# Fitting a nanobody to a DUF551 protein

A tryptophan sits next to the N terminus of the target, a DUF551 domain-containing protein from Gammaproteobacteria. Its broad indole ring marks one side of a binding site that also includes nonpolar strand residues, a polar turn and a proline in a helix.

Target sequence: MWHSAETPPKGSIHLWTRDVITVTNHGNVYLLAYMHGENSGTWQRPEEFEPGEQVELWTEHPDKQKPKG

The binder is a nanobody (VHH) of 119 residues, starting as: DVQLVESGGGLVQAGGSLRLSCAASGFTVISYLDYWGRQAPGKGREWVSGIISSTGSTAYASSVKGRFTISRDNAKNTLYLQMNNLKPEDTALYYCAKLFVGGGLYLYWGQGTQVTVSS

The two are predicted to dock like this:
Amino acid sequence: MWHSAETPPKGSIHLWTRDVITVTNHGNVYLLAYMHGENSGTWQRPEEFEPGEQVELWTEHPDKQKPKG
Amino acid sequence: DVQLVESGGGLVQAGGSLRLSCAASGFTVISYLDYWGRQAPGKGREWVSGIISSTGSTAYASSVKGRFTISRDNAKNTLYLQMNNLKPEDTALYYCAKLFVGGGLYLYWGQGTQVTVSS
Repeated sequence: MWHSAETPPKGSIHLWTRDVITVTNHGNVYLLAYMHGENSGTWQRPEEFEPGEQVELWTEHPDKQKPKG
Repeated sequence: DVQLVESGGGLVQAGGSLRLSCAASGFTVISYLDYWGRQAPGKGREWVSGIISSTGSTAYASSVKGRFTISRDNAKNTLYLQMNNLKPEDTALYYCAKLFVGGGLYLYWGQGTQVTVSS
């Protein structure tokens, strides 16, 4: 199932979610987590991201169902 | 030897249609997902459309939604992109990719096929 980056993986506030497979608007694929905040959150942003590159879509990783710390 | 070979590109007038194919060979397992990307001259790469192998679920970039259709033929091990109502801004090198998951992420892509849309 494809999911919009605007509907991120569910998780606890102030914790990183599980890693999920993400596709960016530039066609790059990363294994990334999302950090929930009180009003909004943020996707993990690797240093390899190009200017203007953003997570666009994600799908479940079959082996990574546990949140990061 | 694993290989992805795109075909079906060419020169077409605006409003026209093309169907791209991506023939896969040498893979012994089914990919987790497949997708098409494109790169216009002098611009960065852009994700276009993807399909998840296990569910057949599809997604499209907003710039192509309603005009492009991704599909697979598992018997032929071939990925397709039907492109309708083509516009000059669709001009790009189109490439397919296959993502495999197992201990890590393994991404394979082809050399691409050129699509040129004239006004």

Every structure and every effect on binding described here comes from computation, not from an experiment. Each mutant is made from the best design so far, called the parent sequence. Numbering is sequential along each chain and follows no antibody scheme. Residues belong to the binder unless identified as the target's.

## The CDR loops across the site

The first mutant is p.Ile51Trp + p.Leu105Val. Ile51 in CDR2 only grazes target Trp2, while Leu105 in CDR3 rests on target Ile21 and Leu31. The modeled interface is likely worse than that of the parent sequence, so neither substitution is kept. No reliable binding pose emerges, and the effects of enlarging one side chain and shortening the other cannot be separated.

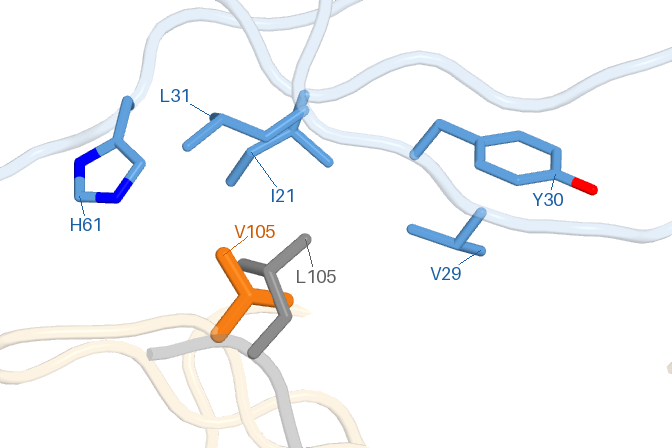
The p.Leu105Val substitution, with the old side chain in gray, the new one in orange, and target residues including Ile21 and Leu31 in blue. These views use one predicted model apiece and draw its polar contacts as dashes; the text counts only contacts that most of the models share.

Tyr35 in CDR1 hydrogen-bonds to the backbone of target Gly27 and lies against target Val29. Here p.Tyr35Gln is modeled, and it appears to enhance binding. Glutamine keeps the hydrogen bond without the Val29 contact, and framework Trp47 gains packing against target Asn25. A slimmer polar side chain may let the binder settle against this turn. Gln35 joins the parent sequence.

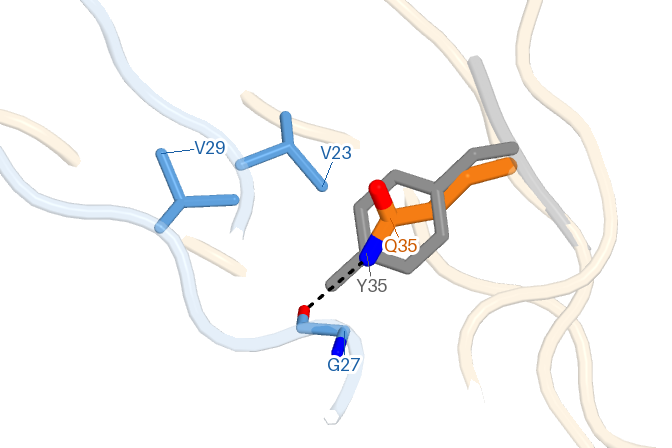
The p.Tyr35Gln substitution beside target Val23, Gly27 and Val29.

The substitution p.Ile52Gln replaces a CDR2 side chain that packs against target Met1, Trp2 and Thr59. This mutant is predicted to lose affinity, and Ile52 stays. Glutamine hydrogen-bonds to the target's Met1 backbone and Thr59, but the packing disappears. The new bonds probably fail to repay the lost nonpolar contact and the cost of stripping water from an amide.

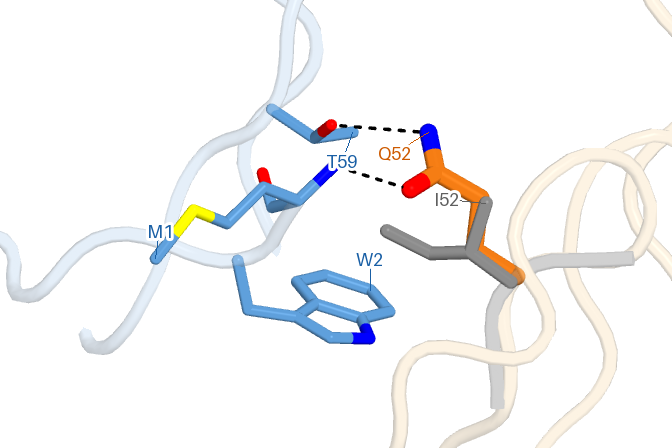
The p.Ile52Gln substitution among target Met1, Trp2 and Thr59.

In p.Tyr32Phe + p.Leu33Met, two CDR1 neighbors change. Tyr32 contacts target Ile21, Thr59 and Pro62 and hydrogen-bonds to the backbone of target Glu60, while Leu33 touches target Trp2. Between parent sequence and mutant, neither is the better predicted binder, so the parent stands.

Phe32 keeps the ring contacts without the hydrogen bond, and Met33 additionally reaches target Val23. Leu105 gains target Val29 as Leu99 loses target Ile21. These gains and losses may cancel.

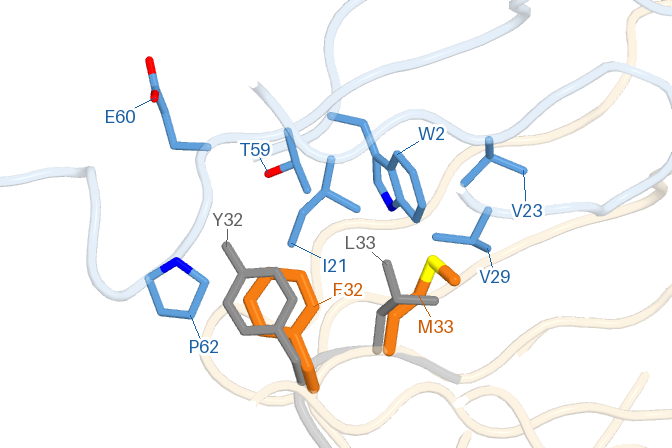
The p.Tyr32Phe + p.Leu33Met pair with target Trp2, Ile21, Val23, Glu60 and Pro62.

Ala59 in CDR2 sets its methyl group against target Trp2, and p.Ala59Gly removes that group. The mutant is predicted to be a far weaker binder than the parent sequence and is discarded. Glycine scarcely reaches the tryptophan, and a new hydrogen bond from Tyr32 to target Thr59 does not compensate. The methyl probably provides a close fit, although glycine may also loosen the backbone.

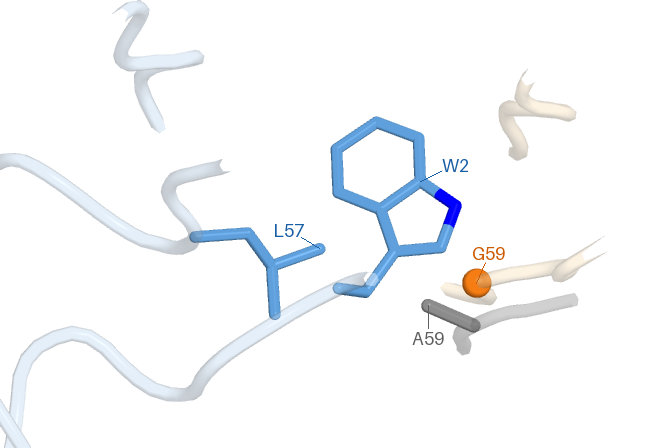
The p.Ala59Gly substitution near target Trp2 and Leu57.

Next comes p.Thr58Ile + p.Ala59Tyr + p.Leu105Tyr. Thr58 brushes target Trp2, Ala59 sits against it, and Leu105 contacts target Ile21, Tyr30 and Leu31. Compared with the parent sequence, this mutant ranks far lower for predicted binding and is dropped. It has no dependable pose to inspect. Tyrosine could overcrowd the space that alanine fills, but any of the three substitutions may contribute.

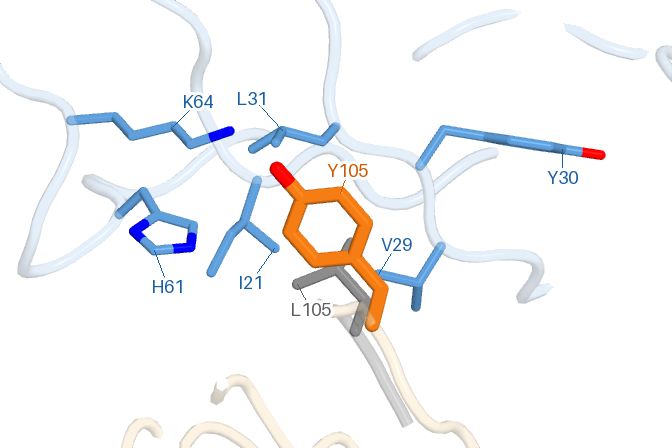
The p.Leu105Tyr substitution, laid onto the parent's pose, near target Ile21, Tyr30 and Leu31.

## The edges of the interface

Leu107 in CDR3 leans on target Val29, and p.Leu107Asn makes this position polar. The modeled interface is likely about as good as that of the parent sequence, which is retained. Asn107 only skims target Gly27 and Val29, while Gln35 trades its hydrogen bond for packing against target Val23. The leucine contact therefore seems to contribute little.

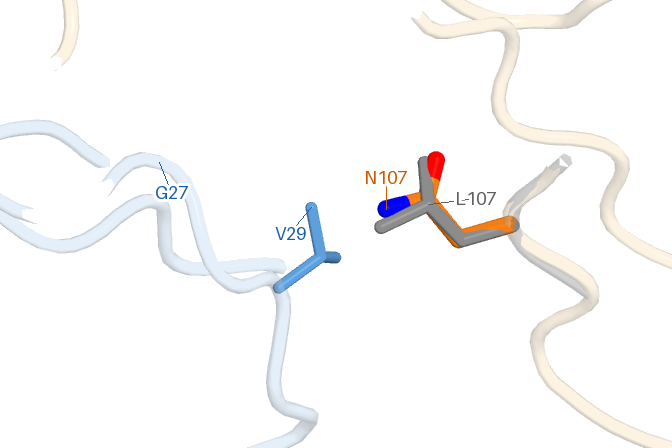
The p.Leu107Asn substitution beside target Gly27 and Val29.

The binder's own Val29, in CDR1, has no consistent contact with the target. When p.Val29Phe is modeled, binding appears essentially unaffected, and valine stays. Phenylalanine finds no lasting partner either, which suggests that extra nonpolar surface offers little this far from the contact area.

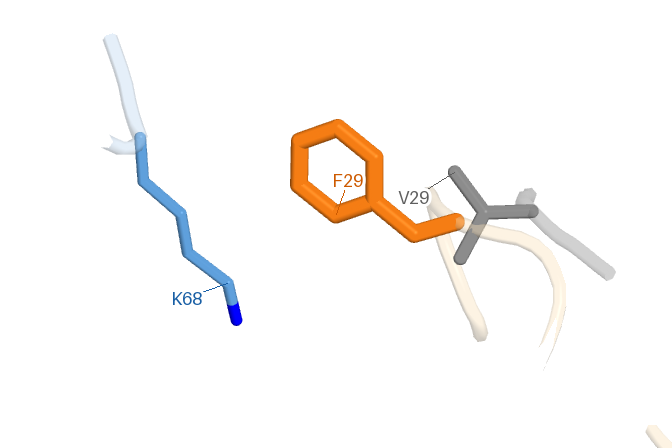
The binder's p.Val29Phe substitution, shown with target Lys68.

## Around target Trp2 and Thr59

With p.Ile52Phe, an aromatic ring replaces the branched side chain lying against target Met1, Trp2 and Thr59. The mutant is expected to lose a great deal of affinity and is not kept. Phe52 still touches target Trp2 and Thr59 but no longer Met1. Being nonpolar is apparently insufficient here, and the rigid ring may be the problem.

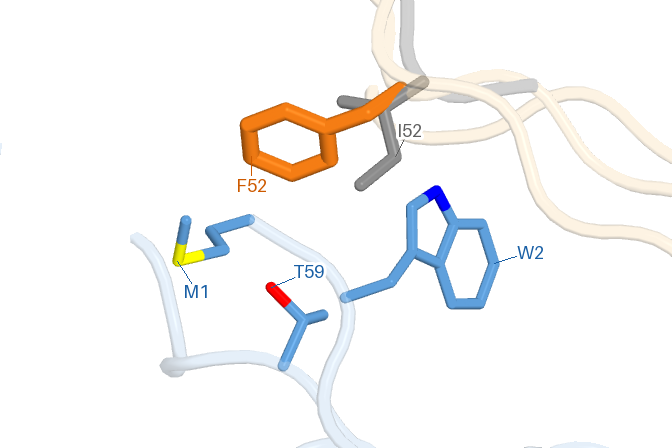
The p.Ile52Phe substitution with target Met1, Trp2 and Thr59.

The substitution p.Tyr32Trp enlarges the residue that covers target Ile21, Thr59 and Pro62 and bonds to the backbone of target Glu60. Of the two designs, the parent sequence is the better predicted binder and remains in place. Trp32 keeps target Ile21 and Pro62 but loses both the Thr59 contact and the hydrogen bond. The bulkier indole probably fits less well than a single ring.

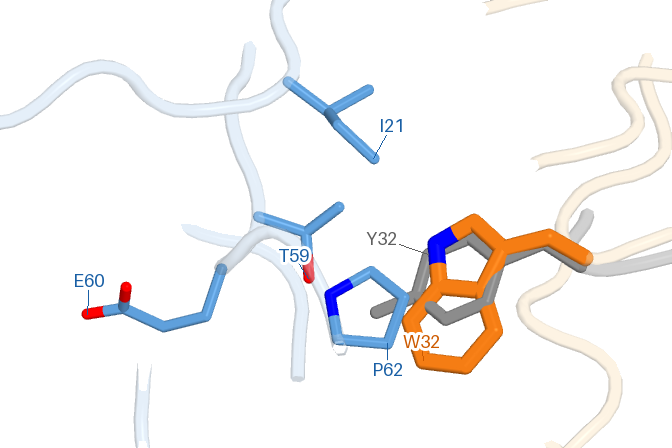
The p.Tyr32Trp substitution against target Ile21, Thr59, Glu60 and Pro62.

Three CDR2 positions change in p.Gly50Val + p.Ile52Leu + p.Ser57Asp. Gly50 hardly reaches target Trp2, Ile52 contacts target Met1, Trp2 and Thr59, and the Ser57 backbone hydrogen-bonds to that same tryptophan. The mutant is computed to be a stronger binder than the parent sequence, and all three substitutions are carried forward.

Val50 now packs against target Trp2, and Leu52 keeps the partners of isoleucine. Asp57 retains its backbone bond, adds a bond to the target's Trp2 backbone, and lies against target Met1 and Trp2. Elsewhere, Gln35 and Trp109 gain packing on target Gly27, while Trp47 exchanges target Val23 and Gly27 for target Glu56. Fuller enclosure of the target's tryptophan is a plausible explanation, but this mutant alone cannot assign the credit.

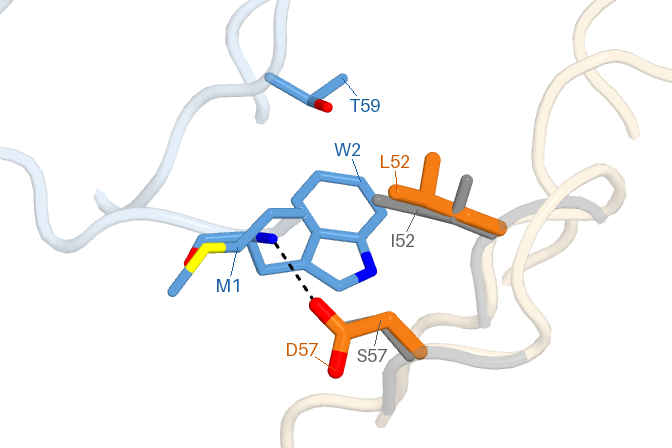
The p.Ile52Leu and p.Ser57Asp substitutions around target Met1, Trp2 and Thr59.

The pair p.Leu33Met + p.Ser53Val alters Leu33, which touches target Trp2, and Ser53, a CDR2 residue with no persistent target contact. Set against the parent sequence, the mutant ranks higher for predicted binding and becomes the new parent. Met33 still touches target Trp2 and Val53 has no regular partner, so the contacts do not explain the gain. Neither substitution can be credited alone.

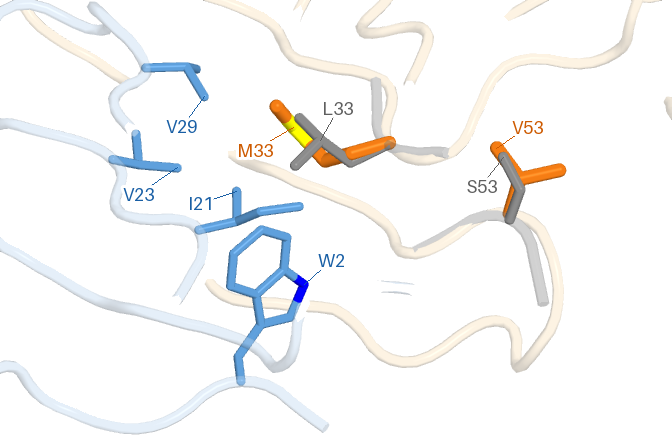
The p.Leu33Met + p.Ser53Val pair with target Trp2, Ile21, Val23 and Val29.

## From the target's N terminus to its strands and helix

The mutant p.Ile51Trp + p.Asp57Tyr + p.Leu105His spans the site. Ile51 grazes target Trp2, Asp57 bonds to it and packs against it and target Met1, and Leu105 covers target Ile21, Tyr30 and Leu31. The modeled interface is likely far worse than that of the parent sequence, which stands. Without a trustworthy pose the cause is uncertain, though added bulk in CDR2 and a polar histidine on a nonpolar patch are both candidates.

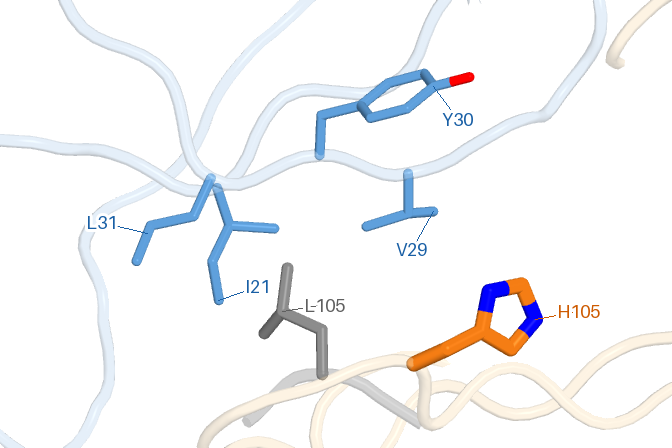
The p.Leu105His substitution, laid onto the parent's pose, with target Ile21, Val29, Tyr30 and Leu31.

In p.Tyr32Phe + p.Leu52Ile + p.Asp57Ser, two residues that contact target Met1 and Trp2 return to their starting identities. Tyr32, now touching target Ile21 and Pro62 and bonding to the target's Glu60 backbone, loses its hydroxyl. In the model, the combination appears to leave binding about the same, and the parent sequence is kept.

Phe32 contacts target Ile21, Thr59 and Pro62, Ile52 matches the contacts of leucine, and Leu105 gains target Val29. Ser57 makes the same hydrogen bonds as aspartate without its packing. Because Val50 remains, this hints that it supplies much of the earlier gain from the CDR2 trio.

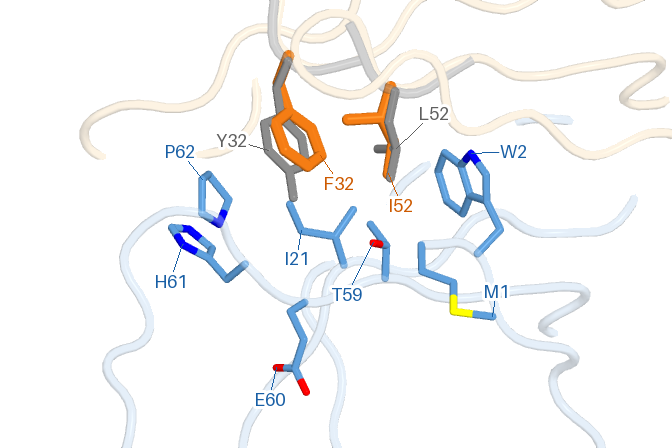
The p.Tyr32Phe and p.Leu52Ile substitutions with target Met1, Trp2, Ile21, Thr59 and Pro62.

Gln35 packs against target Gly27 and bonds to its backbone, while Val101 in CDR3 rests on target His61 and Pro62. The mutant p.Gln35Thr + p.Val101Tyr is predicted to lose affinity and is set aside. Thr35 merely brushes target Val29, and Tyr101 contacts target Pro62 and Asp63, hydrogen-bonding to the latter.

Met33 and Val50 gain strand contacts, but framework Arg45 loses its bonds to target His26 and Asn28, and Leu52 loses target Met1. A weakened hold on the polar turn may outweigh the additions, though either substitution could be responsible.

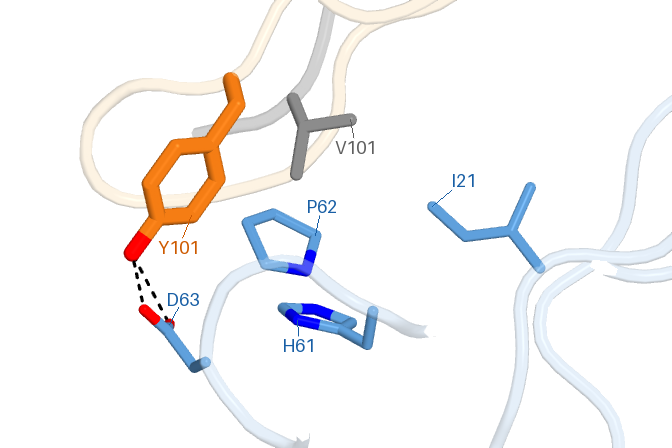
The p.Val101Tyr substitution near target Ile21, His61, Pro62 and Asp63.

## The side chains facing target Met1, Trp2 and Ile21

The pair p.Ile51Tyr + p.Asp57Ile changes one residue that grazes target Trp2 and another that packs against it and bonds to it. Of mutant and parent sequence, the parent is predicted to bind better and is retained. Tyr51 remains marginal. Ile57 keeps its backbone bond and its contact with target Met1, but loses the packing on target Trp2 and the bond to that residue's backbone. Since serine and aspartate can both make this bond, its loss is a reasonable suspect, although Tyr51 may share the blame.

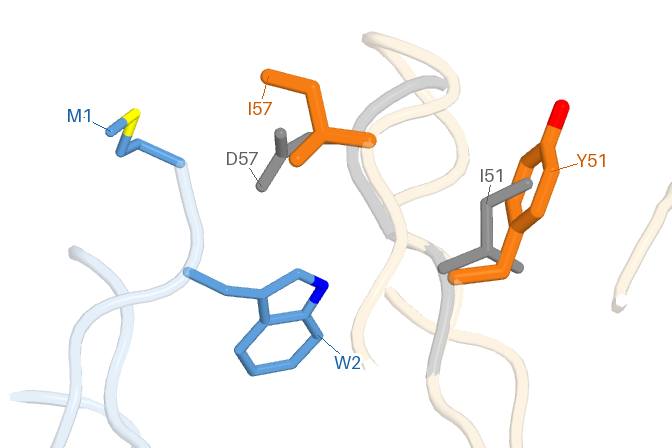
The p.Ile51Tyr + p.Asp57Ile pair beside target Met1 and Trp2.

Leu52 sits against target Met1, Trp2 and Thr59, and p.Leu52Phe puts a ring in its place. The mutant is modeled as a far weaker binder than the parent sequence, so leucine stays. Phe52 keeps all those partners and Leu105 gains target Val29, so missing contacts cannot explain the result. Poor shape fit would account for both phenylalanine mutants at this position.

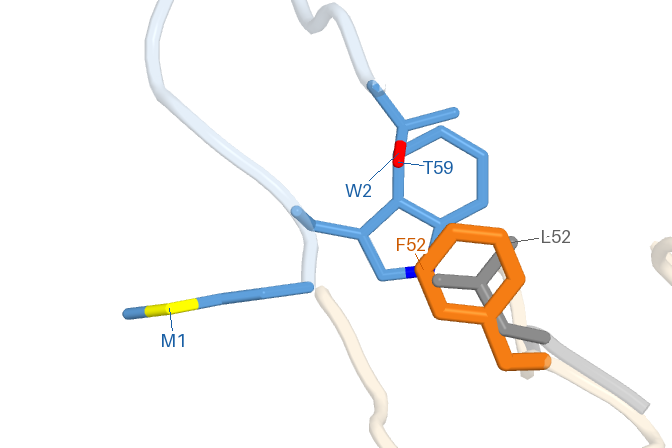
The p.Leu52Phe substitution among target Met1, Trp2 and Thr59.

On its own, p.Tyr32Phe removes the hydroxyl from a residue that bonds to the target's Glu60 backbone and covers target Ile21 and Pro62. The mutant ranks about level with the parent sequence for predicted binding, and tyrosine is retained. Phe32 keeps the packing and adds target Thr59. The ring seems to matter more than the hydrogen bond.

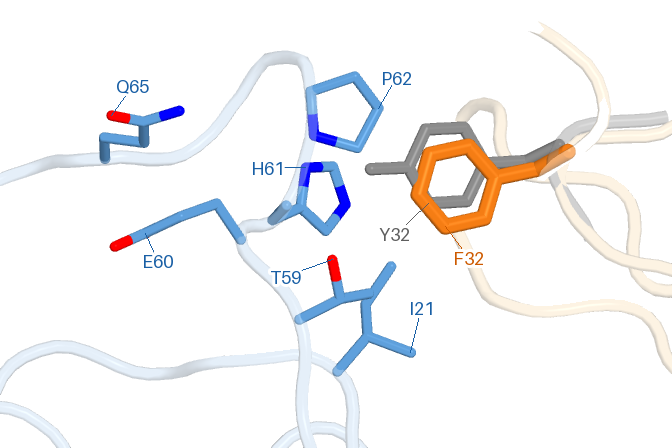
The p.Tyr32Phe substitution with target Ile21, Thr59, Glu60 and Pro62.

In p.Leu52Met + p.Leu107Trp, the first leucine contacts target Met1, Trp2 and Thr59, and the second contacts target Val29. The modeled interface is likely far worse than that of the parent sequence, and the pair is rejected. Met52 loses target Met1, while Trp107 keeps target Val29. Met33 gains target Val23, and Arg45 loses its bond to the target's His26 backbone. Position 52 may need a branched aliphatic side chain, but the bulk of Trp107 could also contribute.

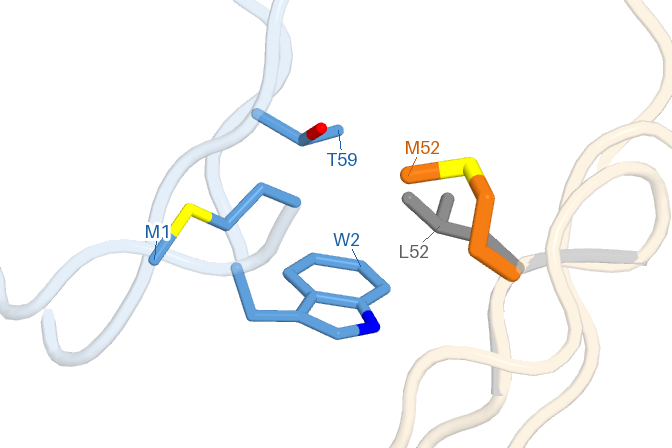
The p.Leu52Met substitution beside target Met1, Trp2 and Thr59.

## The whole interface

The best design carries p.Leu33Met + p.Tyr35Gln + p.Gly50Val + p.Ile52Leu + p.Ser53Val + p.Ser57Asp. It ranks far above the starting design for predicted binding, and its interface is modeled with confidence.

Its sequence is: DVQLVESGGGLVQAGGSLRLSCAASGFTVISYMDQWGRQAPGKGREWVSVILVSTGDTAYASSVKGRFTISRDNAKNTLYLQMNNLKPEDTALYYCAKLFVGGGLYLYWGQGTQVTVSS

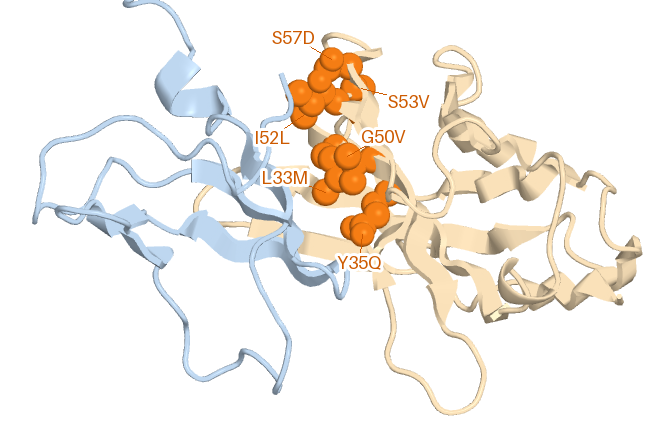
The whole final complex, with the target in pale blue, the binder in pale orange, and side chains that differ from the start as orange spheres.

The predictions favor a close fit around target Trp2, built from Met33, Val50, Leu52, Asp57 and Ala59. Position 52 does best with leucine or isoleucine, and position 59 with alanine. Position 57 suits a small hydrogen-bonding side chain, either aspartate or serine. Met33 and Val53 are favored together, for reasons the contacts leave open.

At the target's turn from Asn25 to Asn28, the models prefer glutamine to tyrosine at binder position 35, alongside framework Arg45 and Trp47. Over target Ile21 and Pro62 they favor a single aromatic ring at position 32, with or without a hydroxyl. Leu99, Val101 and Leu105 provide nonpolar cover nearby, although no mutant isolates their roles, and binder positions 29 and 107 each tolerate a quite different residue.

The clearest things to avoid, according to the predictions, are phenylalanine or glutamine at 52, glycine at 59 and tryptophan at 32. Combinations that place a large aromatic residue at 51 also fare poorly. On this surface, side-chain shape appears to be a better guide than added bulk or extra hydrogen bonds.